Client: What chemical problem does this site on the BACON domain-containing protein from Prevotellaceae pose for a minibinder?

Target: MIKMKKHYFLIAAMAASLSLPVSFTSCGSNGSDDGIEAIDAANSVIRMKISLSGDYTKFDPSLSFYAWDLKGKGKDIHTSTGKDVNMIWEQHYGKNPFSTASAQIKGSYSSFSASLILTNSDRQEGKVSIRATVYKDEKVIRDQTLNVEILPSDISTSIGYVPEQGFTKIN

Starting binder: MTRKDRLDVILIKVRDMLNFFGPPPEDAATYAAEALREMGVEVTFDPEAGAYIAKDPDPEVVRLRLDLEKLYEEAQ

Structure prediction before any mutation:
Amino acid sequence: MIKMKKHYFLIAAMAASLSLPVSFTSCGSNGSDDGIEAIDAANSVIRMKISLSGDYTKFDPSLSFYAWDLKGKGKDIHTSTGKDVNMIWEQHYGKNPFSTASAQIKGSYSSFSASLILTNSDRQEGKVSIRATVYKDEKVIRDQTLNVEILPSDISTSIGYVPEQGFTKIN
Amino acid sequence: MTRKDRLDVILIKVRDMLNFFGPPPEDAATYAAEALREMGVEVTFDPEAGAYIAKDPDPEVVRLRLDLEKLYEEAQ
Repeated sequence: MIKMKKHYFLIAAMAASLSLPVSFTSCGSNGSDDGIEAIDAANSVIRMKISLSGDYTKFDPSLSFYAWDLKGKGKDIHTSTGKDVNMIWEQHYGKNPFSTASAQIKGSYSSFSASLILTNSDRQEGKVSIRATVYKDEKVIRDQTLNVEILPSDISTSIGYVPEQGFTKIN
Repeated sequence: MTRKDRLDVILIKVRDMLNFFGPPPEDAATYAAEALREMGVEVTFDPEAGAYIAKDPDPEVVRLRLDLEKLYEEAQ
């Protein structure tokens, strides 16, 4: 048996994966039990704007927008740079500084969300404010703010935003 | 952003895709492969394995592969 000397990687794409993500919109409730309403995006344009304030420049933000249709295929995202990107639009503060970014999609979706990662390799402290504004056909339907405190012991902070759920501090 | 930090961000984003945002696992793997290529890492797709292969001796890239493999095993 020939022993491989190279330390090459395998990034597995799981062919037997469950298609649970395509049912994201079916997890919505007809009852309003938490005050967050489902968004009917059929025949509509949905725009999500993320704005950062406070100490965010200390933590080298990495901001992504994700969009999948009802069948789990990537949706086109019209970005605030004026370009279109399919499925995932990622921005790193260290490459191109930003304080705000927006993503726009057209029609129904199973997922339309933002992911913000704040890294803290320099073990700094600070307060970061993240504002999410969602527009349906240019009318504001969500306007939410999360304030986080980052301590020197926090190696990274991961924040998700989903218009139907609001903010989640994933770690 | 340091190279190590960028690799860590890739890992965190794949973890969050698999456990929170819910794309098909193949799309999360494609994201990771494309992000690694942008960093200059050689990545090929092996259709018999159904997997991307990163060919880079950098110990931090090796660590990322092992962590990603663990994430996919746990997601099953």

Consultant: The binder must cover a sheet where small serines lie among aromatic, aliphatic and charged side chains, burying greasy surface without stranding polar groups. Its first helix lies on that sheet, while its second strand pairs with a hydrophobic stretch near the target's N-terminus. All structures and binding effects here are computed rather than measured. Each design is compared with the reference, the best binder so far.

Client: Could you assess whether isoleucine in place of Asp58, with leucine in place of Val61, makes a better or worse binder?

Consultant: A far worse one is predicted, with no reliable placement on the target. Binder Val61 rests against target Phe9, where leucine may fit poorly. Loop residue Asp58 has no lasting contact, so any effect there is probably indirect.

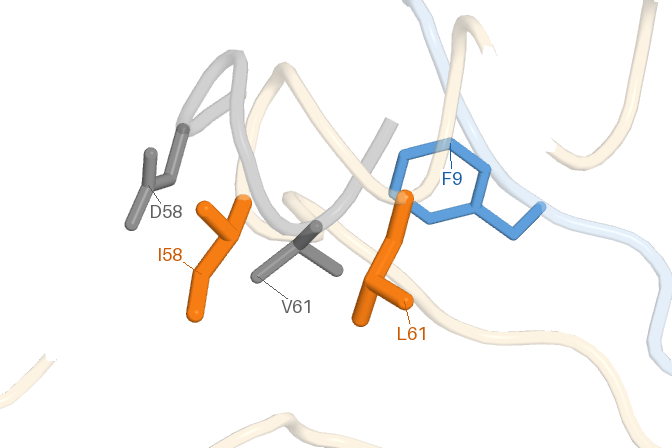
Leucine replacing Val61 and isoleucine replacing Asp58, laid onto the earlier pose near target Phe9, with old side chains gray, new ones orange and target residues blue. Here and below, any dashes link polar atoms that lie close in one sampled model; the text follows the consensus of the predictions, so the two can differ.

Client: What is the expected outcome of tyrosine in place of Lys13 and of Ile53?

Consultant: Probably greatly diminished binding, without a dependable pose. Binder Lys13 hydrogen-bonds to target Ser62 and Ser64 and forms a salt bridge with Glu90; a bulky, neutral ring may disrupt that network. The other substitution alters a contact with target Phe9, so either could be responsible.

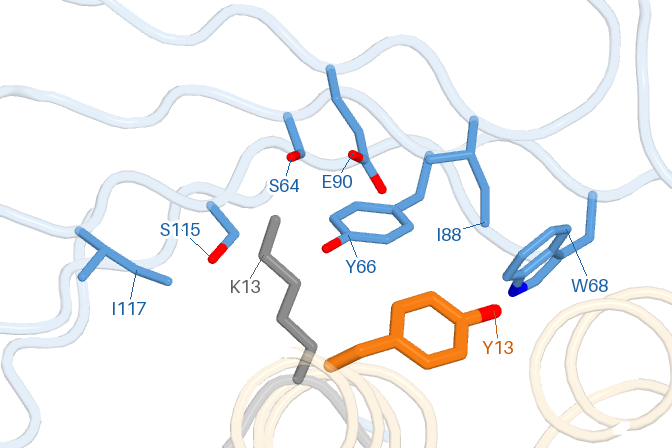
Tyrosine replacing Lys13, near target Ser64, Tyr66 and Glu90.

Client: Does the design with asparagine in place of Asp16 and leucine in place of Val62 hold on more tightly?

Consultant: Seemingly not; its predicted grip loosens sharply and its position becomes uncertain. Binder Asp16 hydrogen-bonds to target Ser158 and lies against Ile170, while binder Val62 only grazes target His7 and Phe9. The contacts do not explain why such mild substitutions cost so much.

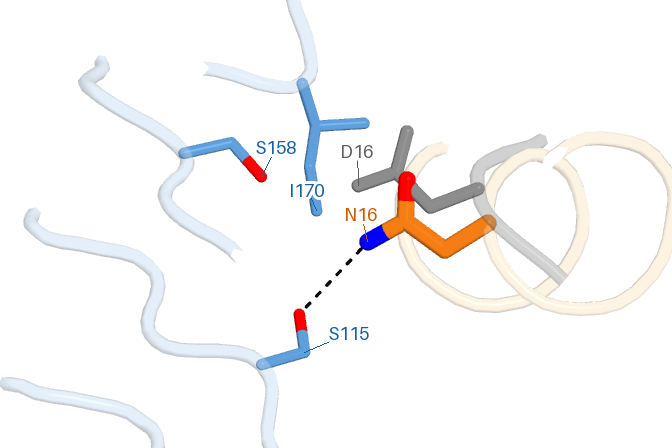
Asparagine replacing Asp16, near target Ser158 and Ile170.

Client: Is the binder better or worse with serine in place of Ala32 and lysine in place of Tyr52?

Consultant: Much worse, by prediction. Binder Tyr52 pairs its backbone with target Ile11, which Ala32 brushes; neither replacement keeps a steady contact. The pose shifts, and binder Arg65 leaves target Tyr8 and Phe9. Lysine has the same backbone groups, so the tyrosine ring may help position the strand.

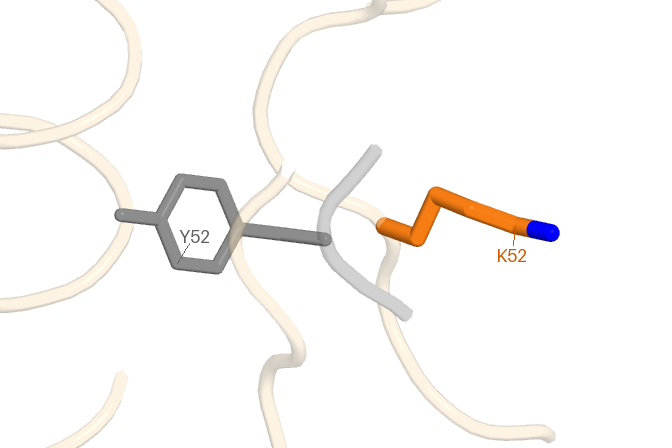
Lysine replacing Tyr52, with the old binder laid onto the new pose and no target residues drawn.

Client: What should I expect from glutamate in place of Ile12 and valine in place of Phe21?

Consultant: Probably far weaker binding; no convincing complex emerges. Binder Phe21 spreads over target Tyr66, Ser113, Ala114, Ser115, Gly160 and Ile170, where small residues leave room that valine is unlikely to fill. Glutamate also brings charge to a hydrophobic contact with target Ile117.

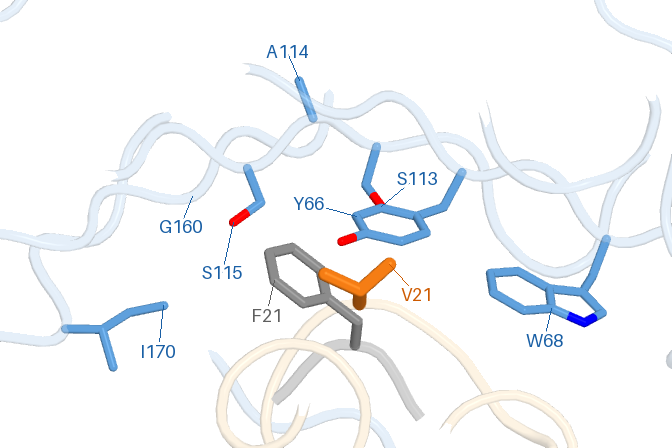
Valine replacing Phe21, near target Tyr66, Ser115 and Gly160.

Client: Does leucine in place of Ile12, with glutamate in place of Leu66, tighten the hold?

Consultant: Seemingly yes, in the prediction, and this becomes the reference. Binder Leu12 keeps the contact with target Ile117, and binder Lys13 gains packing against target Ser64. Position 66 has no steady contact either way. Leucine suits a helix and glutamate may aid solubility, but the contacts hardly explain the gain.

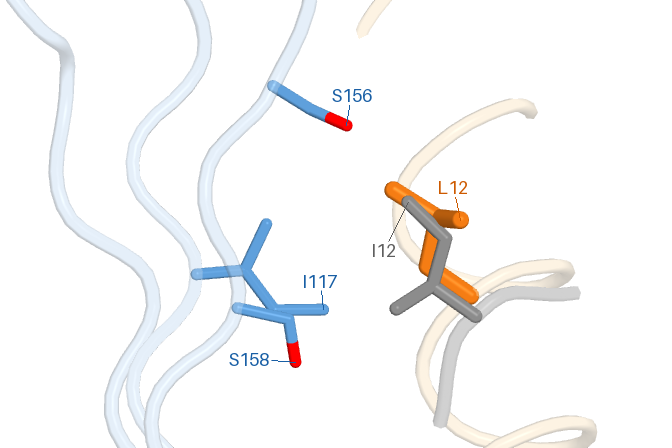
Leucine replacing Ile12, near target Ile117, Ser156 and Ser158.

Client: Would leucine in place of Lys13 and valine in place of Tyr72 make a better or worse binder?

Consultant: A far worse one is expected, with no trustworthy pose. Leucine cannot supply lysine's bonds to target Ser62, Ser64 and Glu90, potentially stranding those groups. Valine also shortens the third-helix side chain that covers target Ile11 and Ala13.

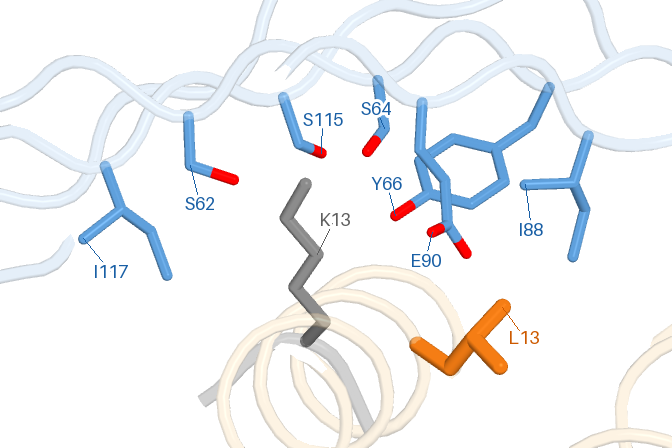
Leucine replacing Lys13, near target Ser62, Ser64 and Glu90.

Client: What is the expected outcome of alanine in place of Met17 and leucine in place of Tyr72?

Consultant: Probably a steep loss of binding, with the arrangement unresolved. Binder Met17 nestles against target Tyr66 and Ile88, so alanine could leave a cavity. Leucine stays hydrophobic but lacks tyrosine's broad face for target Ile11 and Ala13.

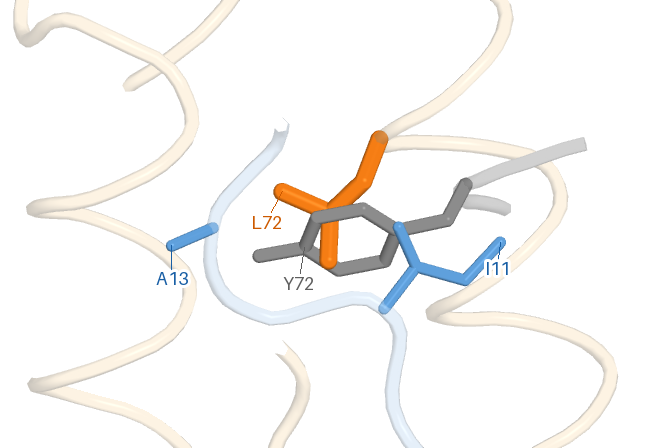
Leucine replacing Tyr72, near target Ile11 and Ala13.

Client: Does the design with alanine in place of Asp5 and tryptophan in place of Arg65 grip more tightly?

Consultant: Seemingly not; its predicted grip stays similar, so the reference stands. Alanine gives up a hydrogen bond to target Ser121. Tryptophan still packs against target Tyr8, bonds to its backbone and trades Phe9 for Leu10. As the pose shifts, binder Arg15 reaches target Asn171 but binder Pro24 leaves target Trp68; gains and losses may cancel.

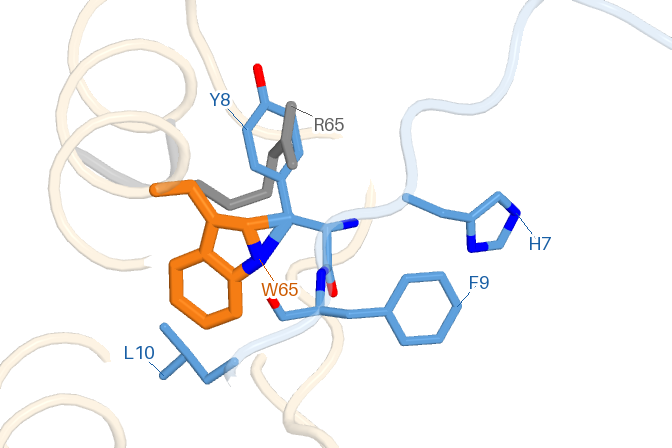
Tryptophan replacing Arg65, near target Tyr8, Phe9 and Leu10.

Client: Could you assess alanine in place of Asp5 together with histidine in place of Lys13?

Consultant: A better binder is predicted, and it becomes the reference. Ala5 again forgoes target Ser121. His13 hydrogen-bonds to target Ser62 and Glu90 and packs against Ile117, so a compact polar ring appears to serve without the salt bridge. Binder Glu38 also gains contact with target Lys95. Neither substitution can take sole credit.

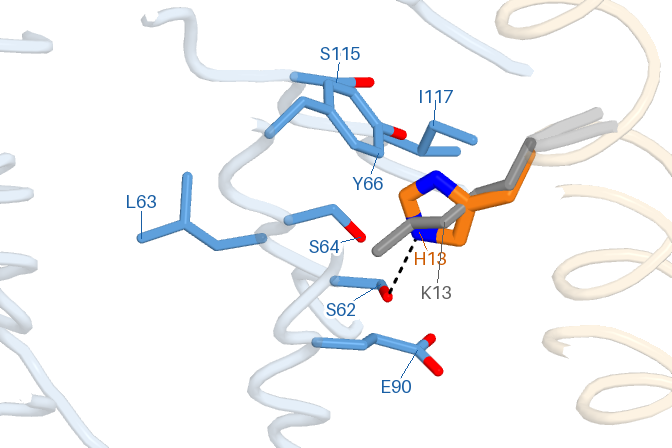
Histidine replacing Lys13, near target Ser62, Glu90 and Ile117.

Client: What outcome is expected from leucine in place of Pro25 and phenylalanine in place of Leu36?

Consultant: Probably much diminished binding. Binder Pro25 touches target Met14, whereas leucine finds no steady partner. Phe36 reaches target Phe9, but binder Glu38 loses target Lys95. Both substitutions lie in the second helix and may disturb how it sits.

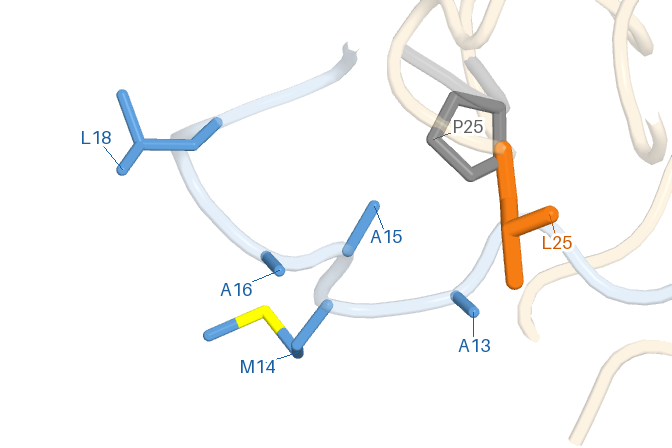
Leucine replacing Pro25, near target Ala13 and Met14.

Client: Does histidine in place of Phe21, with threonine in place of Tyr52, hold the target more tightly?

Consultant: Seemingly not; the modelled grip is far looser, with no credible pose. Histidine is smaller and more polar than phenylalanine, perhaps a poor match for the patch around target Tyr66 and Gly160. Threonine favors strands but removes the ring from the position paired with target Ile11.

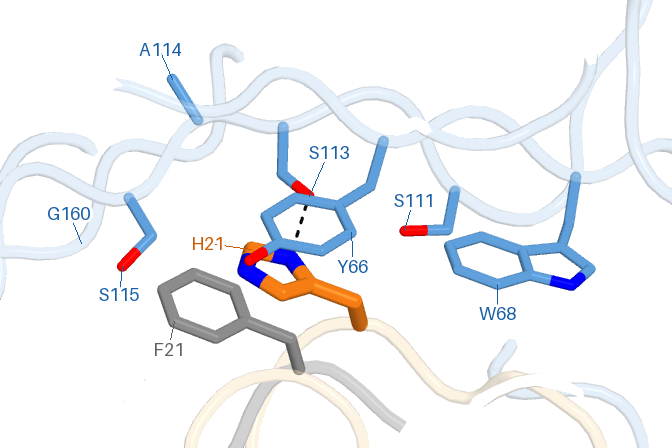
Histidine replacing Phe21, near target Tyr66, Ala114 and Gly160.

Client: Is the binder better or worse with phenylalanine in place of Lys55 and isoleucine in place of Tyr72?

Consultant: Far worse in the prediction, which cannot place it securely. Binder Lys55 lies against target Tyr8, and Tyr72 against target Ile11. Isoleucine may cover less surface, and offering Tyr8 an aromatic partner evidently brings no rescue.

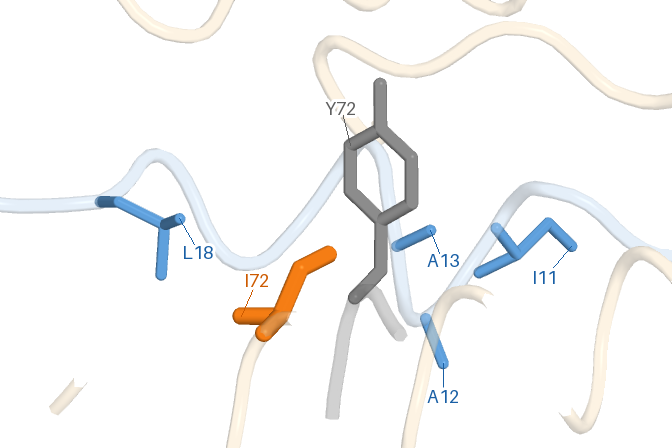
Isoleucine replacing Tyr72, near target Ile11 and Ala12.

Client: What do you expect from serine in place of Gly50 and of Ile53?

Consultant: Probably diminished binding. Binder Gly50 makes a backbone hydrogen bond with target Ala13 that serine loses, perhaps because it cannot adopt glycine's geometry as easily. Position 53 only skims target Tyr8 and Phe9 with either residue, though serine may weaken the strand.

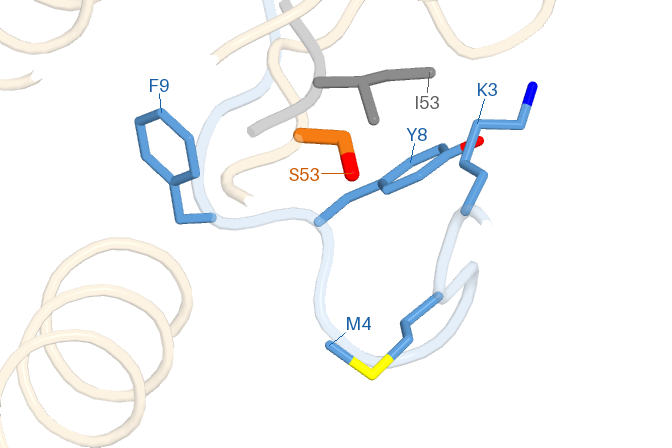
Serine replacing Ile53, near target Tyr8 and Phe9.

Client: Does the design with proline in place of Asp16 and leucine in place of Tyr31 hold on more tightly?

Consultant: Seemingly not; predicted binding falls sharply and no pose is convincing. Proline cannot offer a side-chain hydrogen bond to target Ser158 and probably distorts the first helix. Binder Tyr31 packs against target Ile88 and bonds to Glu90, a dual role leucine cannot fill.

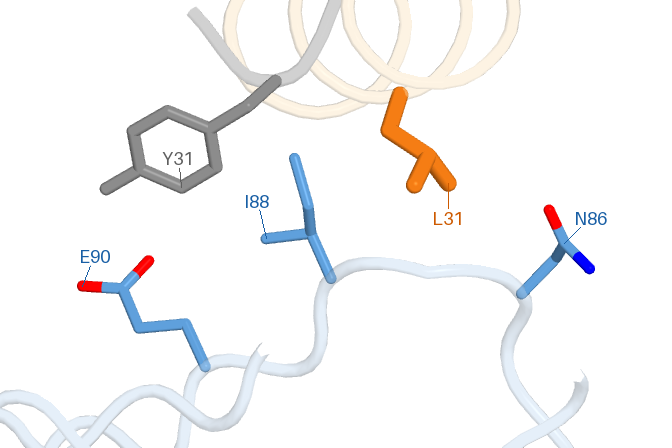
Leucine replacing Tyr31, laid onto the earlier pose near target Ile88 and Glu90.

Client: Would tryptophan in place of Lys55 and serine in place of Tyr72 make a better or worse binder?

Consultant: A much worse one is predicted, again without a settled pose. Tryptophan adds bulk beside target Tyr8, while serine strips hydrophobic cover from target Ile11. Every design lacking Tyr72 fares badly, suggesting its ring matters, although each carries a second substitution.

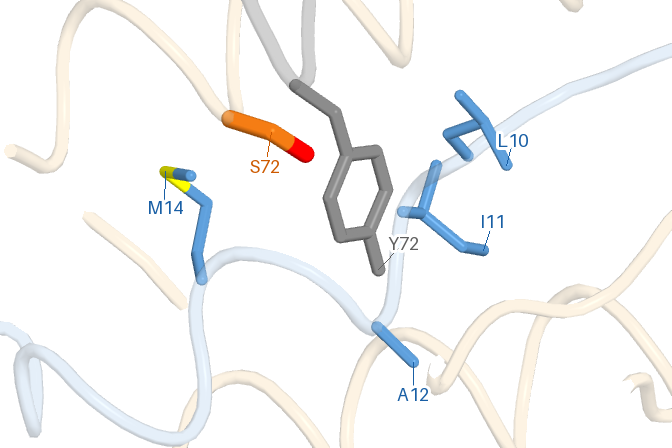
Serine replacing Tyr72, near target Leu10, Ile11 and Ala12.

Client: What is the expected outcome of methionine in place of Pro23 and arginine in place of Thr30?

Consultant: Probably greatly improved binding, making this the reference. Binder Pro23 touches only target Trp68; the longer, flexible methionine also reaches Tyr66 and Ile88, plausibly filling out a hydrophobic cluster. Arg30 merely brushes target Met87, and binder His13 gains a hydrogen bond to target Tyr66. The contacts point toward methionine, but no design isolates it.

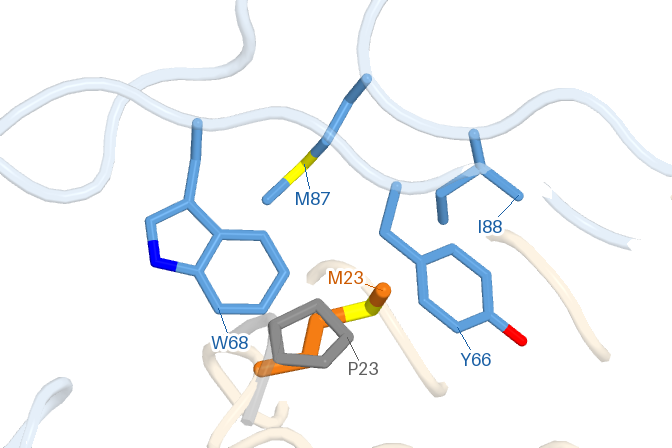
Methionine replacing Pro23, near target Tyr66, Trp68 and Ile88.

Client: Does isoleucine in place of Leu12, with lysine in place of His13, tighten the grip?

Consultant: Seemingly not; the predicted grip stays similar, and the reference stands. Both positions still touch target Ile117. Lysine regains the hydrogen bond to target Ser64 and the Glu90 salt bridge but lacks histidine's bond to Tyr66. Either pair seems to serve here, cautioning against crediting these positions for the earlier gains.

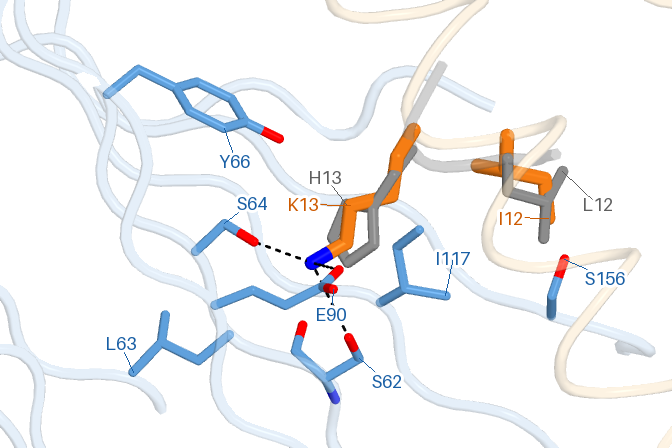
Lysine replacing His13 and isoleucine replacing Leu12, near target Ser62, Glu90 and Ile117.

Client: Which design is best overall?

Consultant: The one carrying Ala5, Leu12, His13, Met23, Arg30 and Glu66. It is predicted to bind far better than the start, with a confidently modelled interface.

Final binder: MTRKARLDVILLHVRDMLNFFGMPPEDAARYAAEALREMGVEVTFDPEAGAYIAKDPDPEVVRLREDLEKLYEEAQ

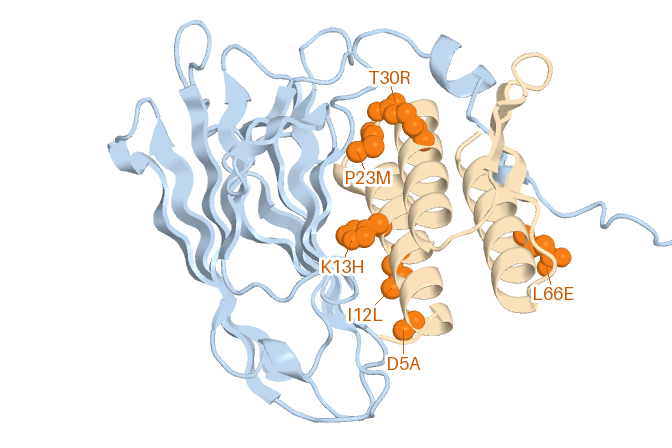
The final complex, with the target pale blue, the binder pale orange and side chains differing from the start as orange spheres.

Client: What does this target want from a binder?

Consultant: The predictions favor broad hydrophobic cover around target Tyr66, Trp68 and Ile88, with methionines at binder positions 17 and 23 and phenylalanine at 21. Binder Phe20 covers target Ile170, and leucine or isoleucine at 12 suits target Ile117. Polar partners accompany that packing: histidine or lysine at 13 for target Ser62 and Glu90, aspartate at 16 for target Ser158, and tyrosine at 31 for target Glu90.

They also favor preserving binder Pro25, Tyr72 and the strand containing Gly50, Tyr52 and Ala54. That strand pairs with the target's N-terminal stretch, although its register shifts by one residue between the starting and final models.

They argue against shrinking the large hydrophobic side chains, putting charge at 12, leucine or tyrosine at 13, aromatics at 55, or proline within the first helix. Because substitutions come in pairs, each preference remains an inference.